Client: A threonine in one of the target's strands stands out, because the starting model has a nanobody tryptophan both resting on it and hydrogen-bonded to its backbone. The target is ferrous iron transport protein A from Actinomycetes.

Target sequence: MSVLGVGARVVIRYRIEGGFTDALGNLTELDERFCTVATKRDEVRIDLSRVVATKGVPPPPTPRSRREAPDSGS

Starting nanobody: QVQLVESGGGSVQAGGSLRLSCAASGNLVGVVLMGWFRQAPGKEREGVAALLLPLGRPYYADSVKGRFTVSLDNAKNTVYLQMNSLKPEDTALYYCAASELWTPESPLDPQSYDYWGQGTQVTVSA

Predicted structure:
């Protein structure tokens, strides 16, 4: 049973010099100008003016799961 | 899929209050944004309120700020729209919607939403 808002992870695609990049993790801060994503390694602070898209993502697979879905966004 | 079921619509006199409910079910893992929209006859569907589910950030159309409140009860997978100080101009068919996408511009944009409820009628008489 899925629960709205609990355990939700996001991927944020944002503009950088020379292209785009993604931050994957938990959204921990959001204000008028910035948001912060806690990734596996660190925290990424992103200017909202550079945000292209933010999508919800499933939790990471458990260690016993070996299924690689072609539709990684679902 | 995501299923959304609205309830709580009805008729009320100006100055009154109603609370709309939207019960969500199905595969909710990717859902980051829940929104309320309305459509009056002859008008385009317009955003009313939305809730960015991480962090619980609300968004409101200017026409409803201070009168309407969006909230979440995650134990029930239900989003509410509390509508106070209702005006005849609030008369419309109200829809709940859900999106797996958020941008700074998307919360009140109906084109950004993937899943829709059937709508519930709100009628406010003078």
């Amino acid at each position: 049973m899925s629960v709205l808002g609990v355990g939700a992870r996001v991927v944020i695609r944002y503009r950088i010099e020379g292209g785009f990049t993604d931050a994957l993790g938990n959204l921990t801060e959001l204000d008028e100008r910035f948001c912060t994503v806690a990734t596996k390694r660190d925290e990424v602070r992103i200017d909202l003016s550079r945000v292209v898209a933010t999508k919800g993502v499933p939790p990471p697979p458990t260690p016993r799961s070996r299924r690689e879905a072609p539709d990684s966004g679902s | 899929q995501v299923q959304l079921v609205e309830s709580g619509g009805g008729s009320v006199q100006a100055g009154g209050s109603l609370r709309l409910s939207c019960a969500a079910s199905g595969n909710l893992v990717g859902v980051v944004l829940m929104g309320w929209f309305r459509q009056a006859p002859g008008k385009e569907r317009e955003g009313v309120a939305a809730l960015l589910l991480p962090l619980g950030r609300p968004y409101y159309a200017d026409s409803v700020k201070g009168r309407f409140t969006v909230s979440l009860d995650n134990a029930k997978n239900t989003v509410y729209l509390q509508m106070n100080s209702l005006k005849p101009e609030d008369t419309a068919l109200y829809y709940c919607a859900a999106s797996e996408l958020w941008t700074p511009e998307s919360p009140l944009d109906p084109q950004s939403y993937d899943y829709w409820g059937q709508g519930t009628q709100v009628t406010v008489s003078a």

What are the answers based on?

Consultant: The structures are computed, and so is every verdict on binding; nothing is measured. Numbering runs sequentially along each chain, without an antibody scheme. You are describing the target's Thr54 and the binder's Trp102. Each mutant is made from, and compared with, the best design so far.

Client: Does Glu100Leu, in CDR3, make the binder bind better?

Consultant: No, predicted binding is worse. Glu100 shares a backbone hydrogen bond with the target's Gly56, and the mutant has no reliable pose. Leucine could make that bond too, so the loss may concern charge, with the target's Lys55 next along the strand.

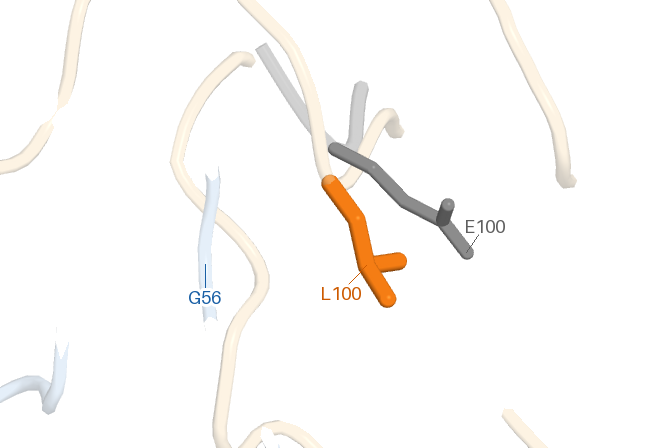
Glu100Leu beside the target's Gly56, with the old side chain gray, the new one orange and target residues blue. Throughout, dashed lines are the polar contacts of just the one model drawn; the text counts only contacts that most of the models share.

Client: Does Arg57Glu, in CDR2, strengthen binding?

Consultant: No, it is predicted to weaken it. Arg57 lies against the target's Leu30, whereas the mutant cannot be placed with confidence. The target continues with Asp31 and Glu32, which plausibly repel a glutamate.

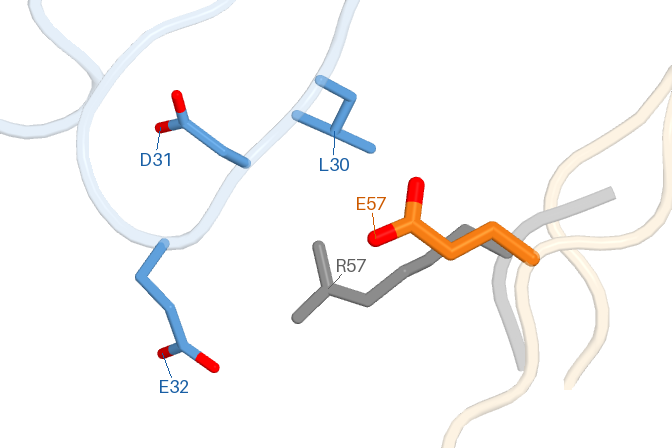
Arg57Glu laid onto the earlier pose, by the target's Leu30, Asp31 and Glu32.

Client: Is the mutant with Gly26Glu, Val32Met and Leu55Gly better, worse or the same?

Consultant: Far worse in the prediction, with an uncertain pose. In CDR1, Gly26 only grazes the target's Ser2, and Val32 its Val10 and Thr54 to Gly56. CDR2's Leu55 covers target residues Leu27 to Leu30. Removing that hydrophobic cover could be costly, but the three effects cannot be separated.

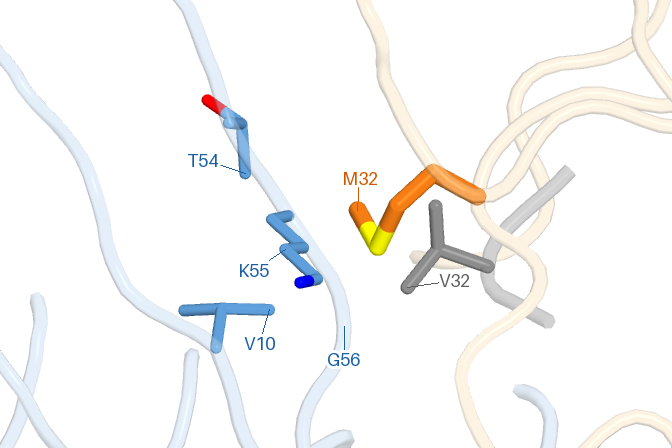
Val32Met with the target's Val10, Thr54, Lys55 and Gly56.

Client: With Val29Ile, would the binder hold on more firmly?

Consultant: No, about as firmly, by prediction. Either CDR1 side chain rests on the target's Pro58, so the extra carbon seems to add little, even though the binder's Leu53 now meets the target's Gly5. The starting design stays.

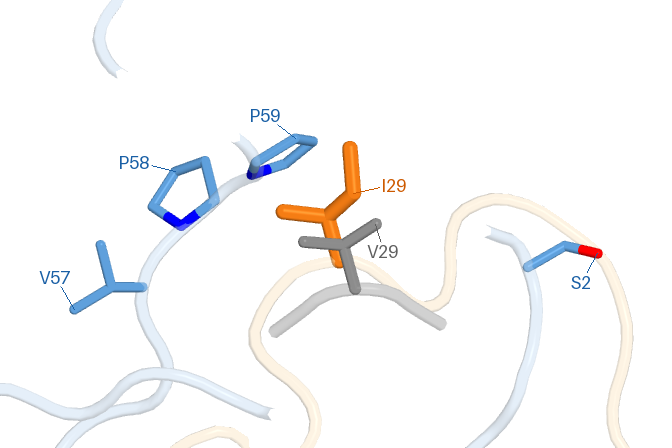
Val29Ile near the target's Ser2, Val57, Pro58 and Pro59.

Client: How does Thr103Gly change affinity?

Consultant: It probably lowers it, going by the model. Thr103 in CDR3 sits against the target's Ala53, and with glycine no dependable pose emerges. Losing the branched side chain may leave the loop too flexible.

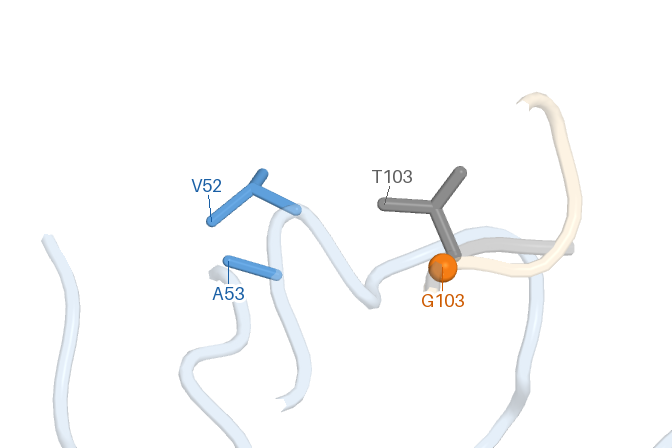
Thr103Gly beside the target's Val52 and Ala53.

Client: Do Gly30Asn, Leu53Val and Leu101Phe together improve binding?

Consultant: No, computed binding goes down. Gly30 in CDR1 brushes the target's Gly56, Leu53 in CDR2 contacts its Leu4, and Leu101 in CDR3 its Ala53 and Lys55. The mutant's placement is too uncertain to show which replacement matters.

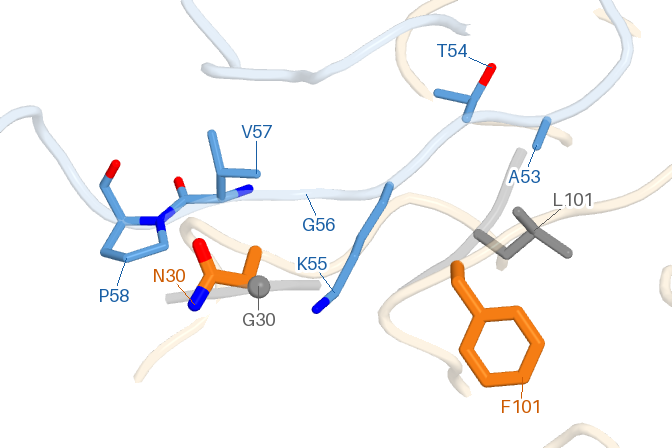
Leu101Phe and Gly30Asn along the target's Ala53 to Pro58.

Client: Do Gly30Thr, Leu52Asn and Leu53Val strengthen binding?

Consultant: Yes, the predicted gain is large, and this becomes the best design so far. Thr30 lies along the target's Gly56, Val57 and Pro58, where glycine offered almost nothing. Leu52 hardly reached the target's Leu27 and Leu30, while Asn52 hydrogen-bonds to its Thr54. Val53 keeps the contact with target Leu4.

Nearby, the binder's Val29 shifts from target Pro58 to Pro59, and its Pro54 from Leu27 to Val10. Its Val32 settles on Thr54, and its Met34 leaves Leu4. Filling a gap and pairing a polar group both look useful, though the credit belongs to the set.

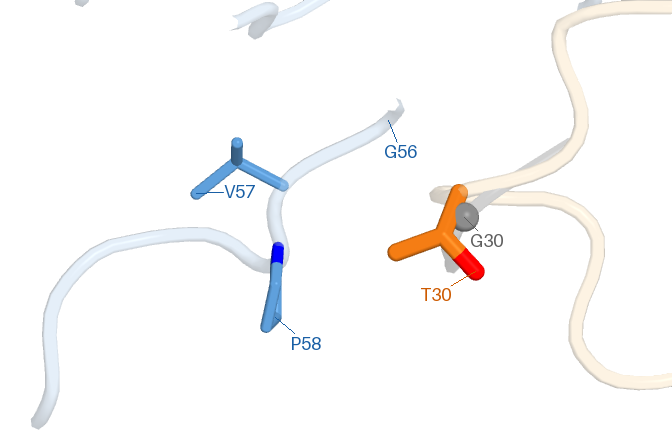
Gly30Thr with the target's Gly56, Val57 and Pro58.

Client: Is Leu101Phe alone better, worse or the same?

Consultant: Worse, as modelled. Leu101 now rests on the target's Lys55, and phenylalanine touches Ala53 as well, so contacts alone do not explain the drop. A rigid ring may fit this spot less comfortably than leucine.

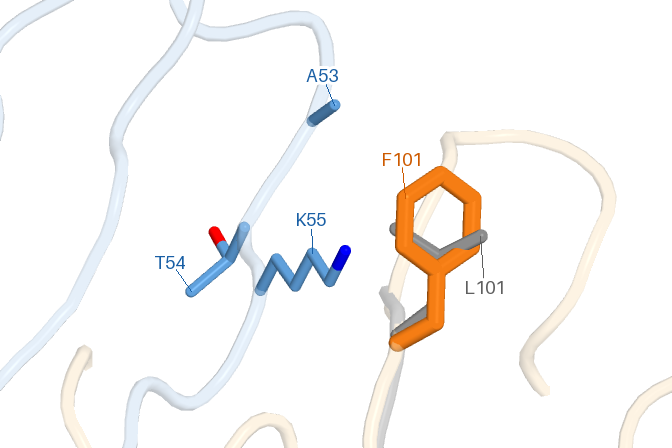
Leu101Phe against the target's Ala53, Thr54 and Lys55.

Client: Would Val31Ala, Asn52Asp and Thr103Gly give a firmer hold?

Consultant: No, a much looser one is predicted, with no settled pose. Val31 in CDR1 contacts the target's Leu4, Asn52 bonds to its Thr54, and Thr103 skims its Val52 and Ala53. Alanine offers less hydrophobic surface, and aspartate adds charge while losing the amide donor. Thr103Gly already fared poorly alone, but all three may contribute.

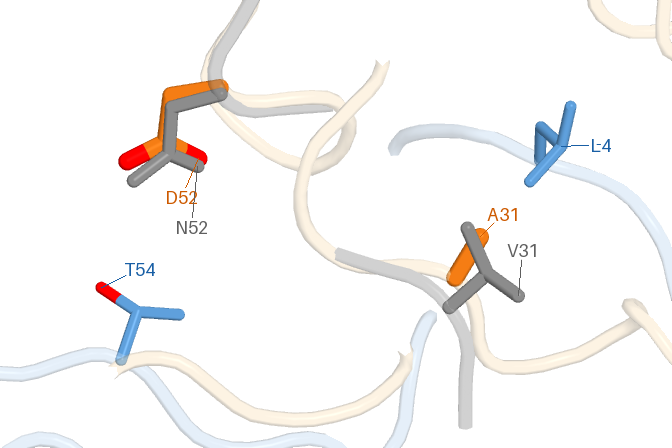
Asn52Asp and Val31Ala laid onto the earlier pose, by the target's Leu4 and Thr54.

Client: How do Val31Ile, Thr103Asp and Pro104Leu change affinity?

Consultant: They are expected to lower it sharply. Ile31 only grazes the target's Val3 instead of resting on Leu4, and Asp103 stays as peripheral as threonine. In CDR3, Pro104 leans on target Val52, whereas Leu104 bonds to its backbone and contacts Ala53 and Thr54. Meanwhile the binder's Leu28 and framework Asn77 lose their hydrogen bonds near the target's N-terminus, which may outweigh that gain.

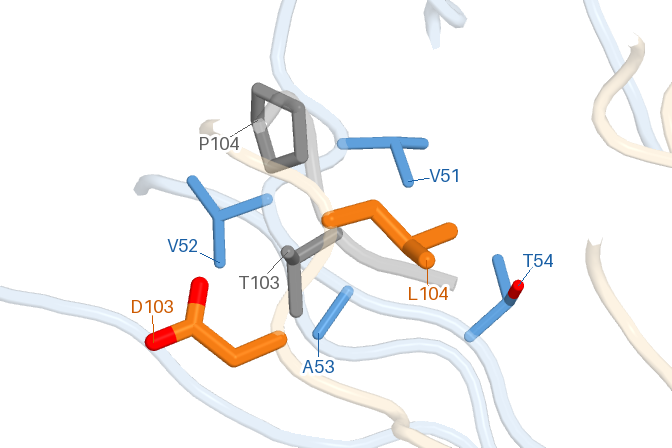
Pro104Leu and Thr103Asp along the target's Val51 to Thr54.

Client: Do Leu55Glu, Leu101Ile and Pro104Ser make it bind better?

Consultant: No, predicted binding falls steeply, and the pose is unresolved. Leu55 nestles among the target's Leu27, Cys35 and Leu48, an unlikely home for a charge. The other replacements alter the side chains facing its Lys55 and Val52, so glutamate is only a suspect.

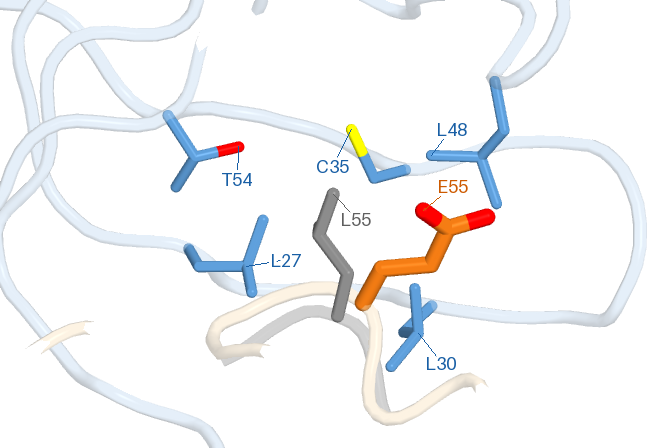
Leu55Glu laid onto the earlier pose, among the target's Leu27, Leu30, Cys35, Leu48 and Thr54.

Client: Does Leu101Trp strengthen binding?

Consultant: No, it gets much weaker in the prediction. Tryptophan contacts the target's Lys55 just as leucine does, so the contacts give no explanation. Taken with phenylalanine, it suggests that larger rings are increasingly awkward here.

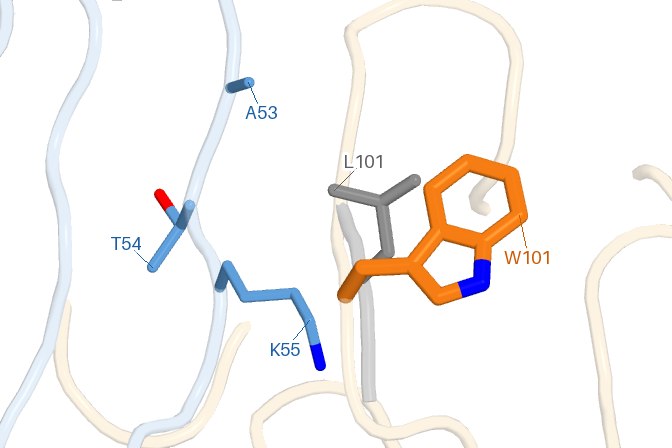
Leu101Trp beside the target's Ala53, Thr54 and Lys55.

Client: Is Pro54Tyr, in CDR2, better, worse or the same?

Consultant: Far worse, the model says. Tyrosine keeps proline's contact with the target's Val10 and adds Gly56. However, the binder's Leu55 comes off target Leu27 and Cys35, and its Val29 off Pro59. Trading a compact, rigid residue for a large one probably unsettles its neighbours.

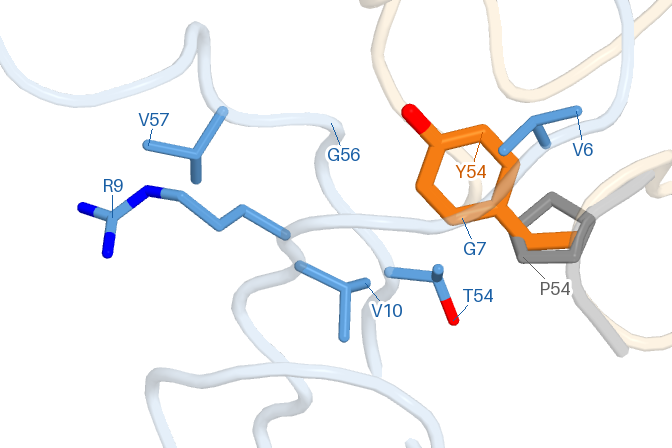
Pro54Tyr near the target's Val6, Val10, Thr54 and Gly56.

Client: With Val29Leu, Asn52Leu and Trp102Phe, would it hold more firmly?

Consultant: No, far less firmly by prediction, and without a trustworthy pose. Val29 contacts the target's Pro59, and Asn52 makes a bond to its Thr54 that a leucine side chain cannot. Trp102 spans target Val51 to Thr54, which a smaller ring might cover less well. No single cause is isolated.

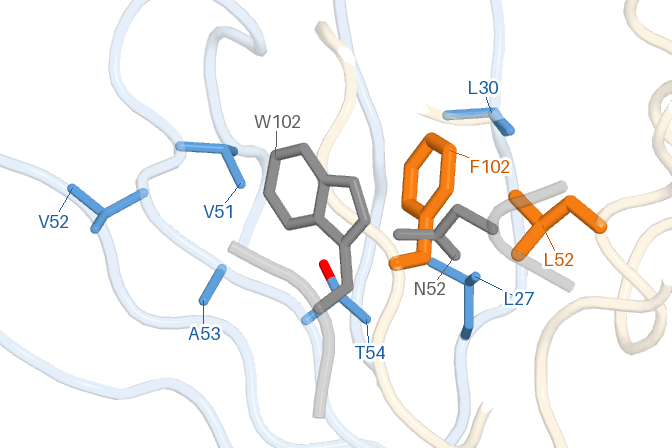
Trp102Phe and Asn52Leu with the target's Leu27, Leu30 and Val51 to Thr54.

Client: How do Pro54Ser, Trp102Leu and Pro104Leu change affinity?

Consultant: The model points to a large drop. Ser54 brushes several target residues but loses proline's close fit on Val10. Leu102 keeps the backbone bond to target Thr54 without tryptophan's broad packing, and Leu104 again bonds to target Val52. The binder's Leu28 and Asn77 also lose their bonds to target Ser2. Backbone pairing apparently cannot make up for these losses.

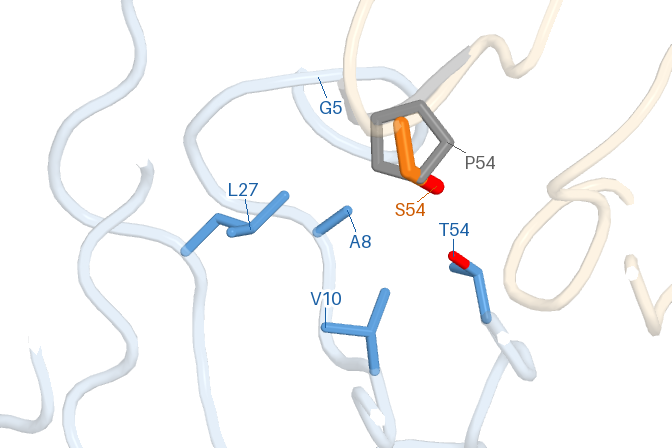
Pro54Ser among the target's Gly5, Ala8, Val10, Leu27 and Thr54.

Client: Do Leu55Ile, Gly56Ser and Leu101Gln improve binding?

Consultant: No, computed binding is far worse. Ile55 moves from the target's Leu27, Cys35 and Leu48 to its Thr28, Glu29 and Leu30. Ser56 loses glycine's faint touch on target Leu30, while Gln101 still meets target Lys55. The binder's Val29, Val32 and Pro54 lose contacts too, suggesting a shifted fit that no one replacement can be blamed for.

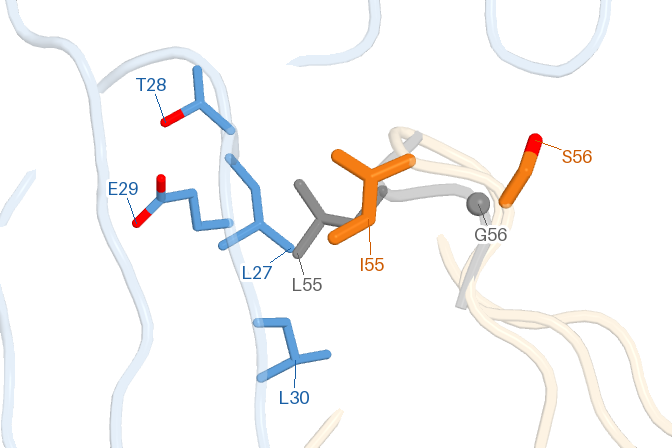
Leu55Ile and Gly56Ser by the target's Leu27 to Leu30, with the old binder laid onto the new pose.

Client: Does Pro104Leu alone strengthen binding?

Consultant: Yes, predicted binding strengthens, making this the best design so far. Leucine still rests on the target's Val52 and adds a backbone hydrogen bond to it, plausibly because it has the backbone NH that proline lacks. The binder's Leu28 gains target Met1 and now pairs backbone to backbone with Ser2, and its Val32 gains Lys55, while its Val31 and Val53 leave Leu4. The earlier mutants containing Leu104 probably suffered from their other replacements.

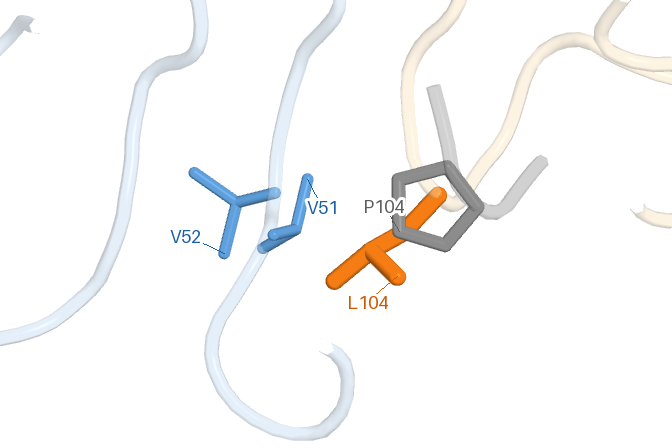
Pro104Leu beside the target's Val51 and Val52.

Client: Is Thr103Ser better, worse or the same?

Consultant: Far worse, as predicted. Both residues merely skim the target's Val52 and Ala53, and the changes appear elsewhere. The binder's Leu28 and Pro54 lose backbone bonds to target Ser2 and Gly5, and its Val32 leaves Thr54, despite some new packing on Leu4 and Thr54. As with glycine, the missing branch may matter for loop shape.

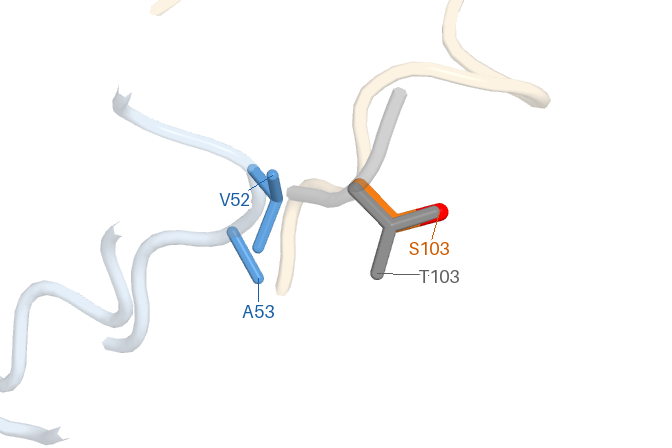
Thr103Ser beside the target's Val52 and Ala53.

Client: Which design comes out best overall?

Consultant: The one carrying Gly30Thr, Leu52Asn, Leu53Val and Pro104Leu. It is predicted to bind far better than the start, with a confidently modelled interface.

Its sequence is: QVQLVESGGGSVQAGGSLRLSCAASGNLVTVVLMGWFRQAPGKEREGVAALNVPLGRPYYADSVKGRFTVSLDNAKNTVYLQMNSLKPEDTALYYCAASELWTLESPLDPQSYDYWGQGTQVTVSA

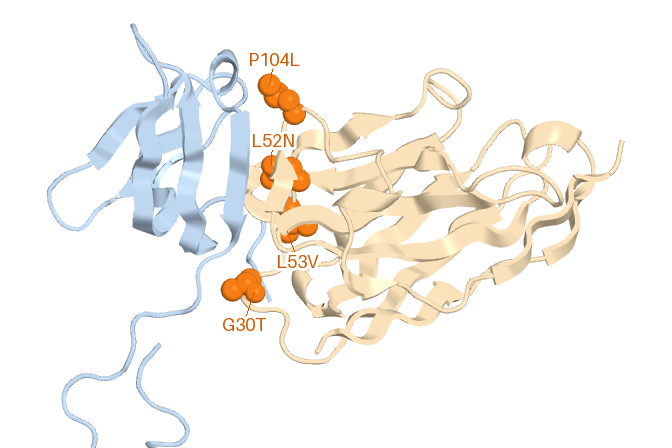
The final complex, with the target pale blue, the binder pale orange and side chains that differ from the start as orange spheres.

Client: So what does this target want from a binder?

Consultant: The predictions favor a CDR3 that pairs with the target's strand, with binder Glu100, Trp102 and Leu104 bonding to the backbones of Gly56, Thr54 and Val52. That goes with a broad aromatic at binder position 102, leucine at 101, branched threonine at 103 and a backbone NH at 104.

They also favor binder Thr30 along target Gly56 to Pro58, and a neutral amide at binder 52 facing Thr54, although these are only supported as a set with Val53. Compact Pro54 suits the target's Ala8 and Val10, hydrophobic Leu55 its Leu48, and Leu28 and Val29 its N-terminus and Pro59.

They disfavor aromatic rings at binder positions 54 and 101, trimming Thr103, replacing Glu100 with leucine, and an acid at 57 near the target's acidic stretch.